# Shaping an antibody against an Anaerobacillus thioredoxin-like protein

The target is a thioredoxin-like fold domain-containing protein from Anaerobacillus, possibly a single domain of it: MQIKLLVTTCINCKIFEKRLLEAIETKGIYANIERIDYLPDVLKFGVVYTPALVVNGQVVSSGKLLSTEDICRLIH

The starting binder is an antibody Fv, with heavy-chain and light-chain variable domains: VH: EVQLQQSGAELVKPGASVKLSCTSSGFTSTGSSIQWVKQRPEEGLEWIGRIFPDVLYAKYDPKFQGKATITVDTSSNTAYLQLNSLTSEDTALYYCTRWVFGDRPYRNYWGQGTLVTVSA VL: DIQMTQSPASLSASVGETVTITCRASGNSDGYYSWFQQKQGKSPQLLVYSNSKLADGVPSRFSGSGSGTQYSLKINSLQPEDFGTYYCQHLGVKGYTFGGGTKLEIK

Structure prediction before any mutation:
């Protein structure tokens, strides 16, 4: 599973990253995680709001601070 | 290969503090946690807490809030468990374990354990 | 928060028998289960993760299954090397909790 976390320096982005790691460990899944924080690269995904989560090339969340449980439902 | 080497046995007095170490070698991918587990003689496993080194995010079982502190030194690839205000109930074998979920199927590694004996 | 009931606490069985060890979590069905084996004097070793996935190198006679708040480890055709203590662990978003353990002894 390929995961890209699209972020800026915002506090919600830091919280989201912590919750993403927690969700991956809790589910016990294999995930290749890439953090993307260079704005031109973020914009290439068609995303305006961070944090954003990309799973296997598909944007599954944008501009929301999801709970760890919600993230677990998005990473299969 | 990945190996977890823990610090040596400790004999300490009640009321003191101790700091245990767990050094990883044989490198890992991105995405892992380091966890600490307590096992008293003739008893089962108790989860103390875990830290994600990449974001310095620790979480603890409520029973260990205030008792235990988990830290990391990323430059030496070493995690630490500090135990405060030691009592005889803290006499136990303490394991570090590492869960790796980066570029390989889910992997789990354990250290050899560190015995802490609290004796008057 | 969560209470884990692992049963039985001890079990005697003969080589070749099939045994089942059960863990039940109170009030939380959204977590994931792992199973560990610990032989006397050794560190624990992972057997099953994510409810039913076998860890690398674990024989297929081990299987994890369950749903909701109850999960089981089944060991088909016990071998001499399977005797030891087994622990389940529930992995929830609020923390991780070990079961009380099951000592599996030769009959």
């Amino acid at each position: 599973m390929q995961i890209k976390l699209l972020v800026t320096t915002c506090i919600n982005c830091k919280i989201f990253e912590k919750r993403l790691l927690e969700a991956i460990e809790t589910k016990g899944i294999y995930a290749n995680i890439e953090r993307i924080d260079y704005l031109p690269d973020v914009l290439k995904f068609g995303v305006v709001y961070t944090p954003a989560l990309v799973v296997n090339g598909q944007v599954v969340s944008s501009g929301k601070l999801l709970s760890t449980e919600d993230i677990c439902r998005l990473i299969h | 290969e990945v190996q977890l080497q823990q610090s040596g046995a400790e004999l300490v007095k009640p009321g003191a503090s101790v700091k245990l170490s767990c050094t990883s070698s044989g490198f890992t991918s991105t995405g892992s946690s380091i966890q600490w587990v307590k096992q008293r003689p003739e008893e089962g496993l108790e989860w103390i807490g875990r830290i994600f080194p990449d974001v310095l995010y620790a979480k603890y079982d409520p029973k260990f809030q205030g008792k235990a502190t988990i830290t990391v030194d990323t430059s030496s690839n070493t995690a630490y468990l500090q135990l405060n205000s030691l009592t005889s109930e803290d006499t136990a074998l303490y394991y570090c374990t590492r869960w790796v979920f980066g570029d390989r199927p889910y992997r789990n590694y354990w250290g050899q354990g560190t015995l802490v004996t609290v004796s008057a | 928060d969560i209470q884990m009931t692992q049963s039985p606490a001890s079990l005697s069985a003969s080589v070749g028998e099939t045994v089942t060890i059960t863990c039940r979590a109170s009030g939380n069905s959204d977590g994931y289960y792992s199973w560990f084996q610990q032989k006397q004097g050794k560190s624990p070793q992972l057997l099953v993760y994510s409810n039913s996935k076998l860890a690398d190198g674990v024989p297929s006679r081990f299987s994890g299954s369950g749903s909701g708040t109850q999960y089981s480890l089944k060991i088909n055709s016990l071998q001499p090397e399977d005797f030891g203590t087994y622990y389940c662990q529930h992995l929830g978003v609020k923390g991780y909790t070990f079961g009380g353990g099951t000592k599996l002894e030769i009959k």

The site covers a target helix from Glu17 to Lys27, the loop from Gly28 to Tyr30, and a second helical stretch from Thr68 to Arg73. At the start, target Glu25 forms hydrogen bonds with heavy-chain Ser33 and Gln35 and light-chain Tyr96. Heavy-chain Arg50 makes salt bridges to target Glu22 and Glu25, and heavy-chain Lys59 also pairs with Glu22.

Numbering is sequential along each chain. The structures here are computed, so every effect on binding is a prediction rather than a measurement.

## 1. Heavy-chain tyrosine 57 to glycine

Tyr57, in CDR-H2, rests against target Lys18 and Glu22. Does replacing it with glycine affect binding?

It seems to: predicted binding weakens, and the starting design remains the current lead. The Gly57 backbone forms a hydrogen bond to Lys18, but this apparently cannot replace the packing of an aromatic ring.

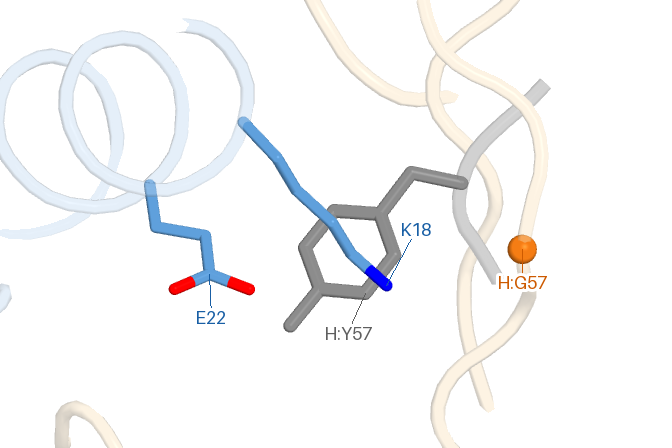
Heavy-chain tyrosine 57 to glycine, with the old side chain gray, the new residue orange, and target Lys18 and Glu22 blue. Only one of the repeated predictions is pictured each time, with dashes for its possible hydrogen bonds; the discussion ignores those that don't recur across predictions.

## 2. Heavy-chain valine 55 to arginine and light-chain lysine 53 to arginine

Val55, in CDR-H2, touches target Glu17, Lys18 and Leu21, while Lys53, in CDR-L2, has no lasting target contact. How does this candidate compare with the current lead?

It is predicted to bind far more weakly and is dropped. No reliable bound arrangement emerges. A long, charged arginine may fit poorly where compact Val55 meets Leu21, although neither substitution is tested alone.

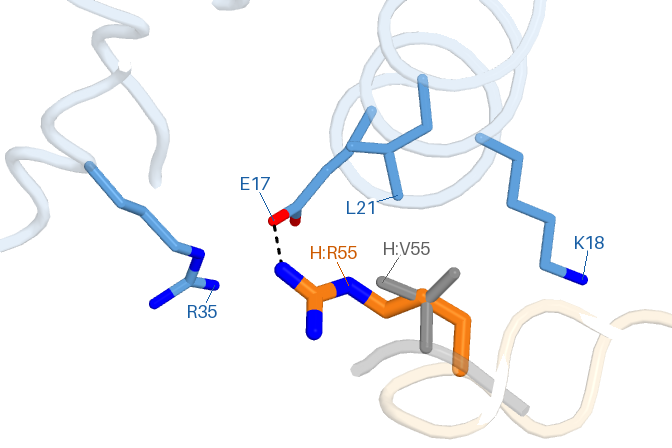
Heavy-chain valine 55 to arginine, beside target Glu17, Lys18, Leu21 and Arg35.

## 3. Heavy-chain serine 33 to leucine and light-chain tyrosine 96 to isoleucine

Ser33, in CDR-H1, and Tyr96, in CDR-L3, both hydrogen-bond to target Glu25, and the tyrosine also leans against it. Do these substitutions weaken or strengthen binding?

They weaken predicted binding greatly, so the current lead stands. The candidate's placement is uncertain. Both substitutions remove a hydroxyl, plausibly leaving the glutamate's charge beside hydrocarbon that cannot satisfy it.

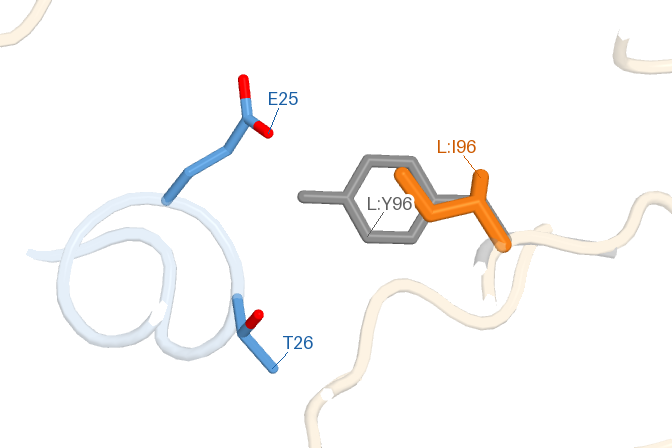
Light-chain tyrosine 96 to isoleucine, overlaid on the earlier design's pose near target Glu25 and Thr26.

## 4. Heavy-chain phenylalanine 52 to histidine

Phe52, in CDR-H2, lies across target Leu21, Glu22 and Glu25. It may be a basic question, but what does exchanging one ring for another do to affinity?

It sharply reduces predicted affinity, and Phe52 stays. The modelled complex is too uncertain to show new contacts. Histidine is smaller and more polar, so it probably covers Leu21 and the glutamates' carbon stems less well.

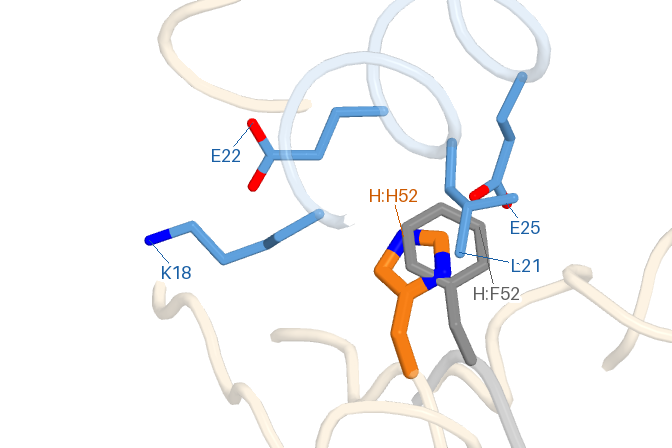
Heavy-chain phenylalanine 52 to histidine, with target Lys18, Leu21, Glu22 and Glu25.

## 5. Heavy-chain proline 105 to glycine

Pro105, in CDR-H3, only grazes target Tyr30. How does glycine change binding?

It boosts predicted binding, and this candidate becomes the current lead. Gly105 has no persistent target contact, but its neighbours shift. Heavy-chain Phe101 trades target Glu25 for Tyr30, and heavy-chain Tyr106 gains a hydrogen bond to the backbone of target Ile29. Removing proline's constraint may let CDR-H3 settle against the target loop.

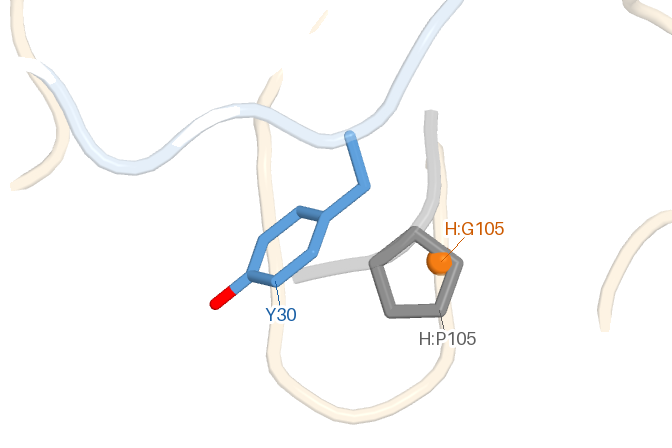
Heavy-chain proline 105 to glycine, near target Tyr30.

## 6. Heavy-chain phenylalanine 101 to leucine

Phe101, in CDR-H3, now sits against target Ile24 and Tyr30. Does leucine make a difference?

It appears to: computed binding weakens, so phenylalanine is kept. Leu101 merely brushes target Ala31. Although still hydrophobic, it probably lacks the reach and flat surface of the ring.

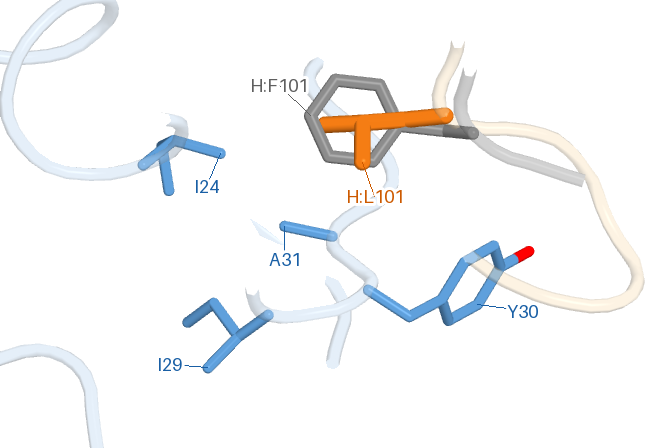
Heavy-chain phenylalanine 101 to leucine, with target Ile24, Ile29, Tyr30 and Ala31.

## 7. Heavy-chain serine 33 to aspartate and tyrosine 106 to lysine

Ser33 hydrogen-bonds to target Glu25 through both backbone and side chain. Tyr106, in CDR-H3, covers target Gly28 and Ile29 and bonds to the latter's backbone. How does this candidate bind relative to the current lead?

It is expected to bind much more weakly and is set aside, with no dependable picture of its contacts. Aspartate likely repels Glu25, though losing the Tyr106 ring could also contribute.

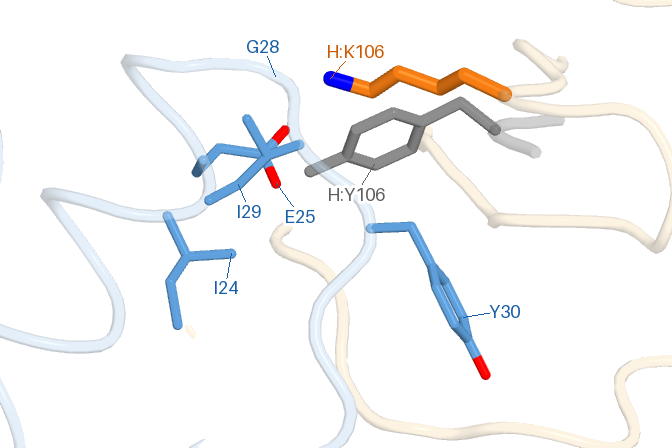
Heavy-chain tyrosine 106 to lysine, with target Ile24, Glu25, Gly28, Ile29 and Tyr30.

## 8. Heavy-chain serine 32 to lysine

Ser32, in CDR-H1, makes only glancing contact with target Glu25. Does lysine strengthen binding or weaken it?

Neither: predicted binding is about steady, and the current lead is retained. Lys32 skims target Ile24 and Glu25 without forming a salt bridge. Elsewhere, light-chain Asp30 gains one with target Arg73, while heavy-chain Phe101 loses target Ile24. These shifts may offset each other.

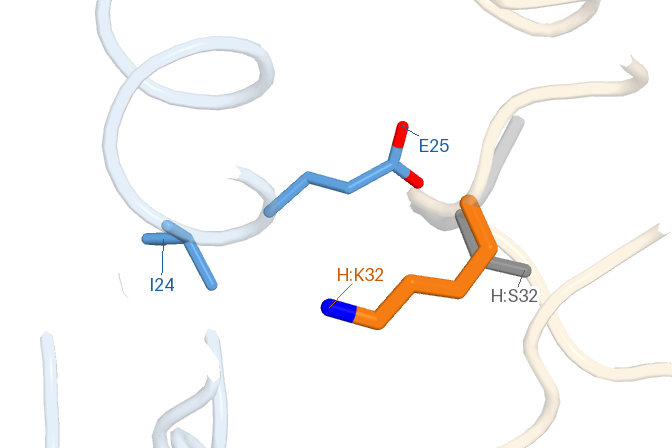
Heavy-chain serine 32 to lysine, near target Ile24 and Glu25.

## 9. Heavy-chain tyrosine 57 to proline

In the current lead, Tyr57 lies against target Lys18 and Glu22 and hydrogen-bonds to Glu22. What does proline do to affinity?

It lowers predicted affinity steeply and is not adopted. No trustworthy binding geometry is found. Like glycine, proline removes the aromatic ring, but it also lacks a backbone hydrogen-bond donor and may distort CDR-H2.

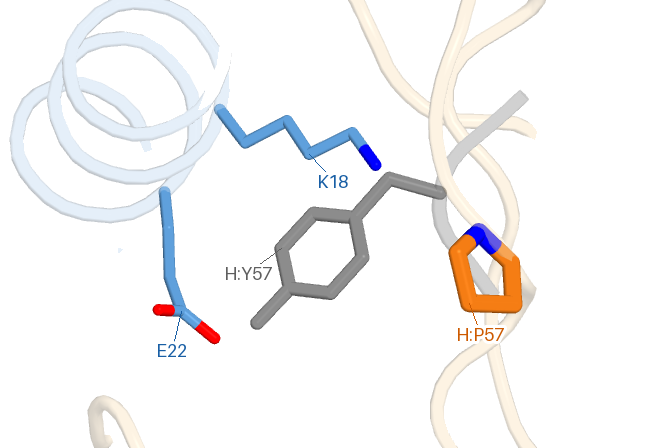
Heavy-chain tyrosine 57 to proline, overlaid on the earlier design's pose beside target Lys18 and Glu22.

## 10. Heavy-chain tyrosine 106 to glutamine and light-chain aspartate 30 to tyrosine

Tyr106 contacts target Gly28 and Ile29, bonding to the Ile29 backbone. Asp30, in CDR-L1, scarcely reaches target Glu69 and Arg73. Briefly, how does this pair change binding?

It improves modelled binding, and both substitutions enter the current lead. Gln106 keeps the Gly28 contact but releases Ile29, while light-chain Tyr30 settles against target Glu69 and Cys72. Heavy-chain Trp99 and Phe101 gain packing with target Glu25 and Ile29 respectively, as does light-chain Leu91 with target Thr26. The new ring's coverage of the second helix may explain the gain, but the credit cannot be divided.

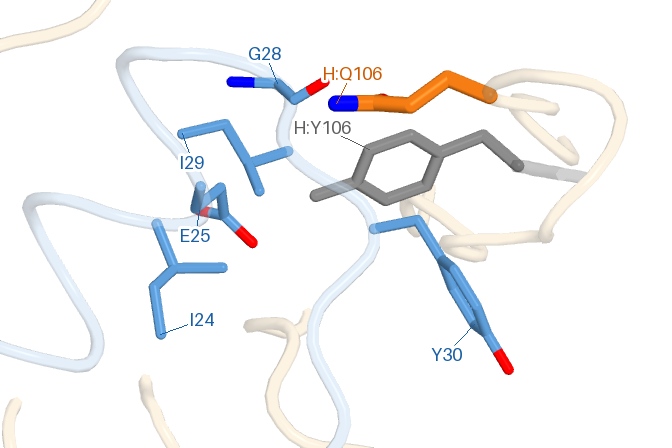
Heavy-chain tyrosine 106 to glutamine, with target Ile24, Glu25, Gly28, Ile29 and Tyr30.

## 11. Heavy-chain serine 33 to arginine and light-chain leucine 91 to alanine

Ser33 still hydrogen-bonds to target Glu25, and Leu91, in CDR-L3, presses on target Thr26. Do these substitutions affect binding?

They seem to: predicted binding is far weaker, and neither is kept. Arg33 forms a salt bridge with Glu25, as does heavy-chain Arg50, and light-chain Ser50 bonds to the backbone of target Gly28. However, Ala91 hardly reaches Thr26, and heavy-chain Val55, Trp99 and Phe101 lose target Lys18, Glu25 and Ile29 respectively. Crowding by arginine, a gap left by alanine, or both may outweigh the added charge pairing.

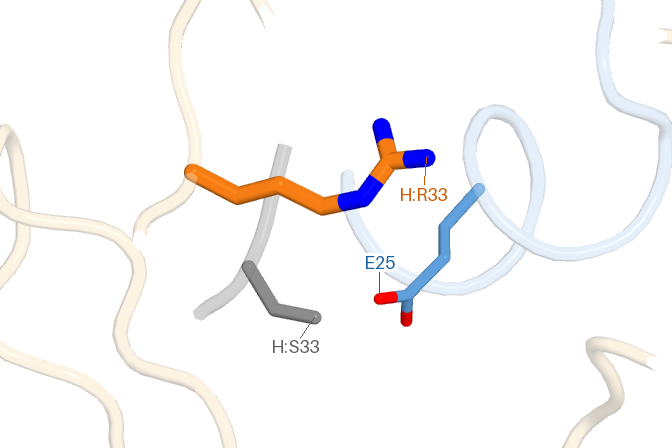
Heavy-chain serine 33 to arginine, beside target Glu25.

## 12. Light-chain tyrosine 32 to glycine

Tyr32, in CDR-L1, rests on target Thr26 and Lys27. How does a candidate without this ring compare with the current lead?

It is predicted to bind about equally well, so Tyr32 stays. Gly32 makes a backbone-to-backbone hydrogen bond with Thr26. Light-chain Tyr30 adds packing and a hydrogen bond with target Arg73, and light-chain Val93 meets target Glu69. These gains may compensate for the missing ring and for light-chain Leu91 leaving Thr26.

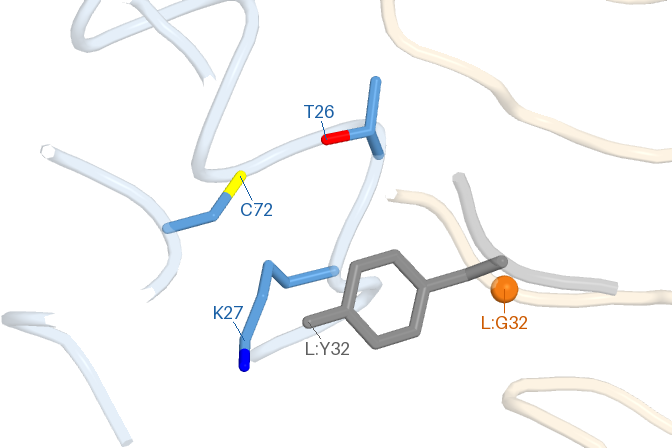
Light-chain tyrosine 32 to glycine, with target Thr26, Lys27 and Cys72.

## 13. Heavy-chain phenylalanine 101 to tyrosine

Phe101 now touches target Ile24, Glu25, Ile29 and Tyr30. Does adding a hydroxyl weaken or strengthen binding?

Neither: computed binding holds roughly level, and the current lead is unchanged. Tyr101 retains only the Glu25 contact, so the contacts do not explain the tie. Taken with the leucine result, it suggests that an aromatic ring matters more here than its exact partners.

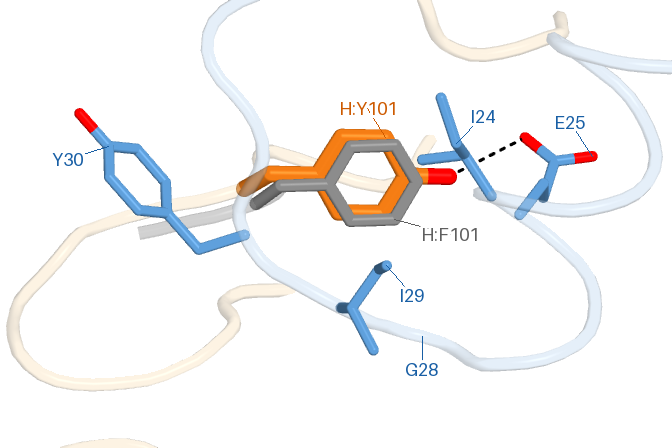
Heavy-chain phenylalanine 101 to tyrosine, with target Ile24, Glu25, Gly28, Ile29 and Tyr30.

## 14. Heavy-chain serine 33 to aspartate and tyrosine 57 to isoleucine

Ser33 donates hydrogen bonds to target Glu25, while Tyr57 now leans on target Lys18. Put simply, what happens to affinity?

Predicted affinity falls a long way, and the candidate is discarded. Its position on the target is unresolved. Repulsion between Asp33 and Glu25 is again plausible, as is a cost from losing the Tyr57 ring.

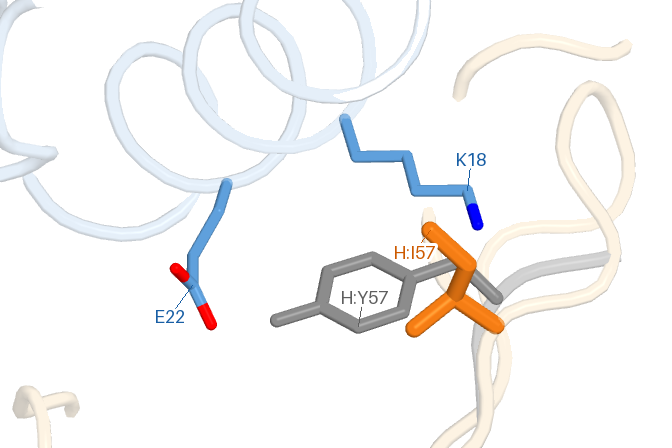
Heavy-chain tyrosine 57 to isoleucine, overlaid on the earlier design's pose near target Lys18 and Glu22.

## 15. Light-chain leucine 91 to arginine

Leu91 offers target Thr26 a nonpolar contact. In short, how does arginine change binding?

It boosts predicted binding and joins the current lead. Arg91 still lies against Thr26 and adds hydrogen bonds to the backbone of target Glu25 and Thr26. Carbonyls near a helix's C-terminal end often lack partners, which probably suits a positively charged donor.

Heavy-chain Arg50 also regains its salt bridge to Glu25, and light-chain Tyr30 touches Thr26 and hydrogen-bonds to target Lys27. Together these appear to outweigh the packing that heavy-chain Val55, Trp99 and Phe101 lose with target Lys18, Glu25 and Tyr30 respectively.

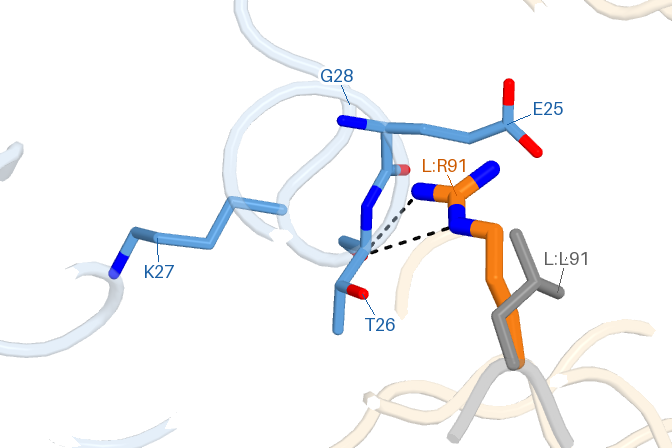
Light-chain leucine 91 to arginine, with target Glu25, Thr26, Lys27 and Gly28.

## The design and its lessons

The best design overall is candidate 15: VH: EVQLQQSGAELVKPGASVKLSCTSSGFTSTGSSIQWVKQRPEEGLEWIGRIFPDVLYAKYDPKFQGKATITVDTSSNTAYLQLNSLTSEDTALYYCTRWVFGDRGQRNYWGQGTLVTVSA VL: DIQMTQSPASLSASVGETVTITCRASGNSYGYYSWFQQKQGKSPQLLVYSNSKLADGVPSRFSGSGSGTQYSLKINSLQPEDFGTYYCQHRGVKGYTFGGGTKLEIK

It carries heavy-chain proline 105 to glycine and tyrosine 106 to glutamine, with light-chain aspartate 30 to tyrosine and leucine 91 to arginine. It is predicted to bind far better than the start, through a confidently modelled interface.

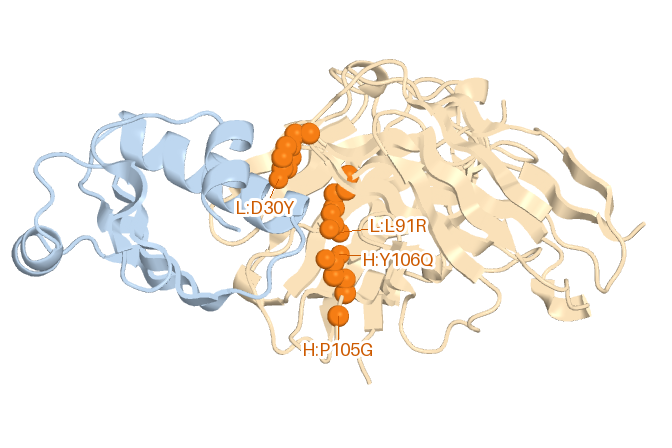
The whole final complex, with the target pale blue, the binder pale orange, and side chains that differ from the start as orange spheres.

The predictions favor hydrogen-bond donors and positive charges around the target's Glu22 and Glu25, supplied by heavy-chain Ser33, Arg50 and Lys59 and light-chain Tyr96. Along the same helix, they favor aromatic rings at heavy-chain 52 and 57, and probably a compact hydrophobic residue at heavy-chain 55. At the helix's end, they favor arginine at light-chain 91 to bond with the target backbone.

Near the target loop, the preference is for an aromatic ring at heavy-chain 101 and glycine over proline at heavy-chain 105. Heavy-chain Gln106 and light-chain Tyr30 are favored as a pair, with the tyrosine reaching the second helix. Position 32 in each antibody chain tolerates the substitution tried there.

The predictions argue against shrinking or removing the rings at heavy-chain 52, 57 and 101. They also discourage bulk or charge at heavy-chain 33, although every substitution there comes paired with another. Beside target Glu25, small, hydrogen-bonding serine remains the favored choice.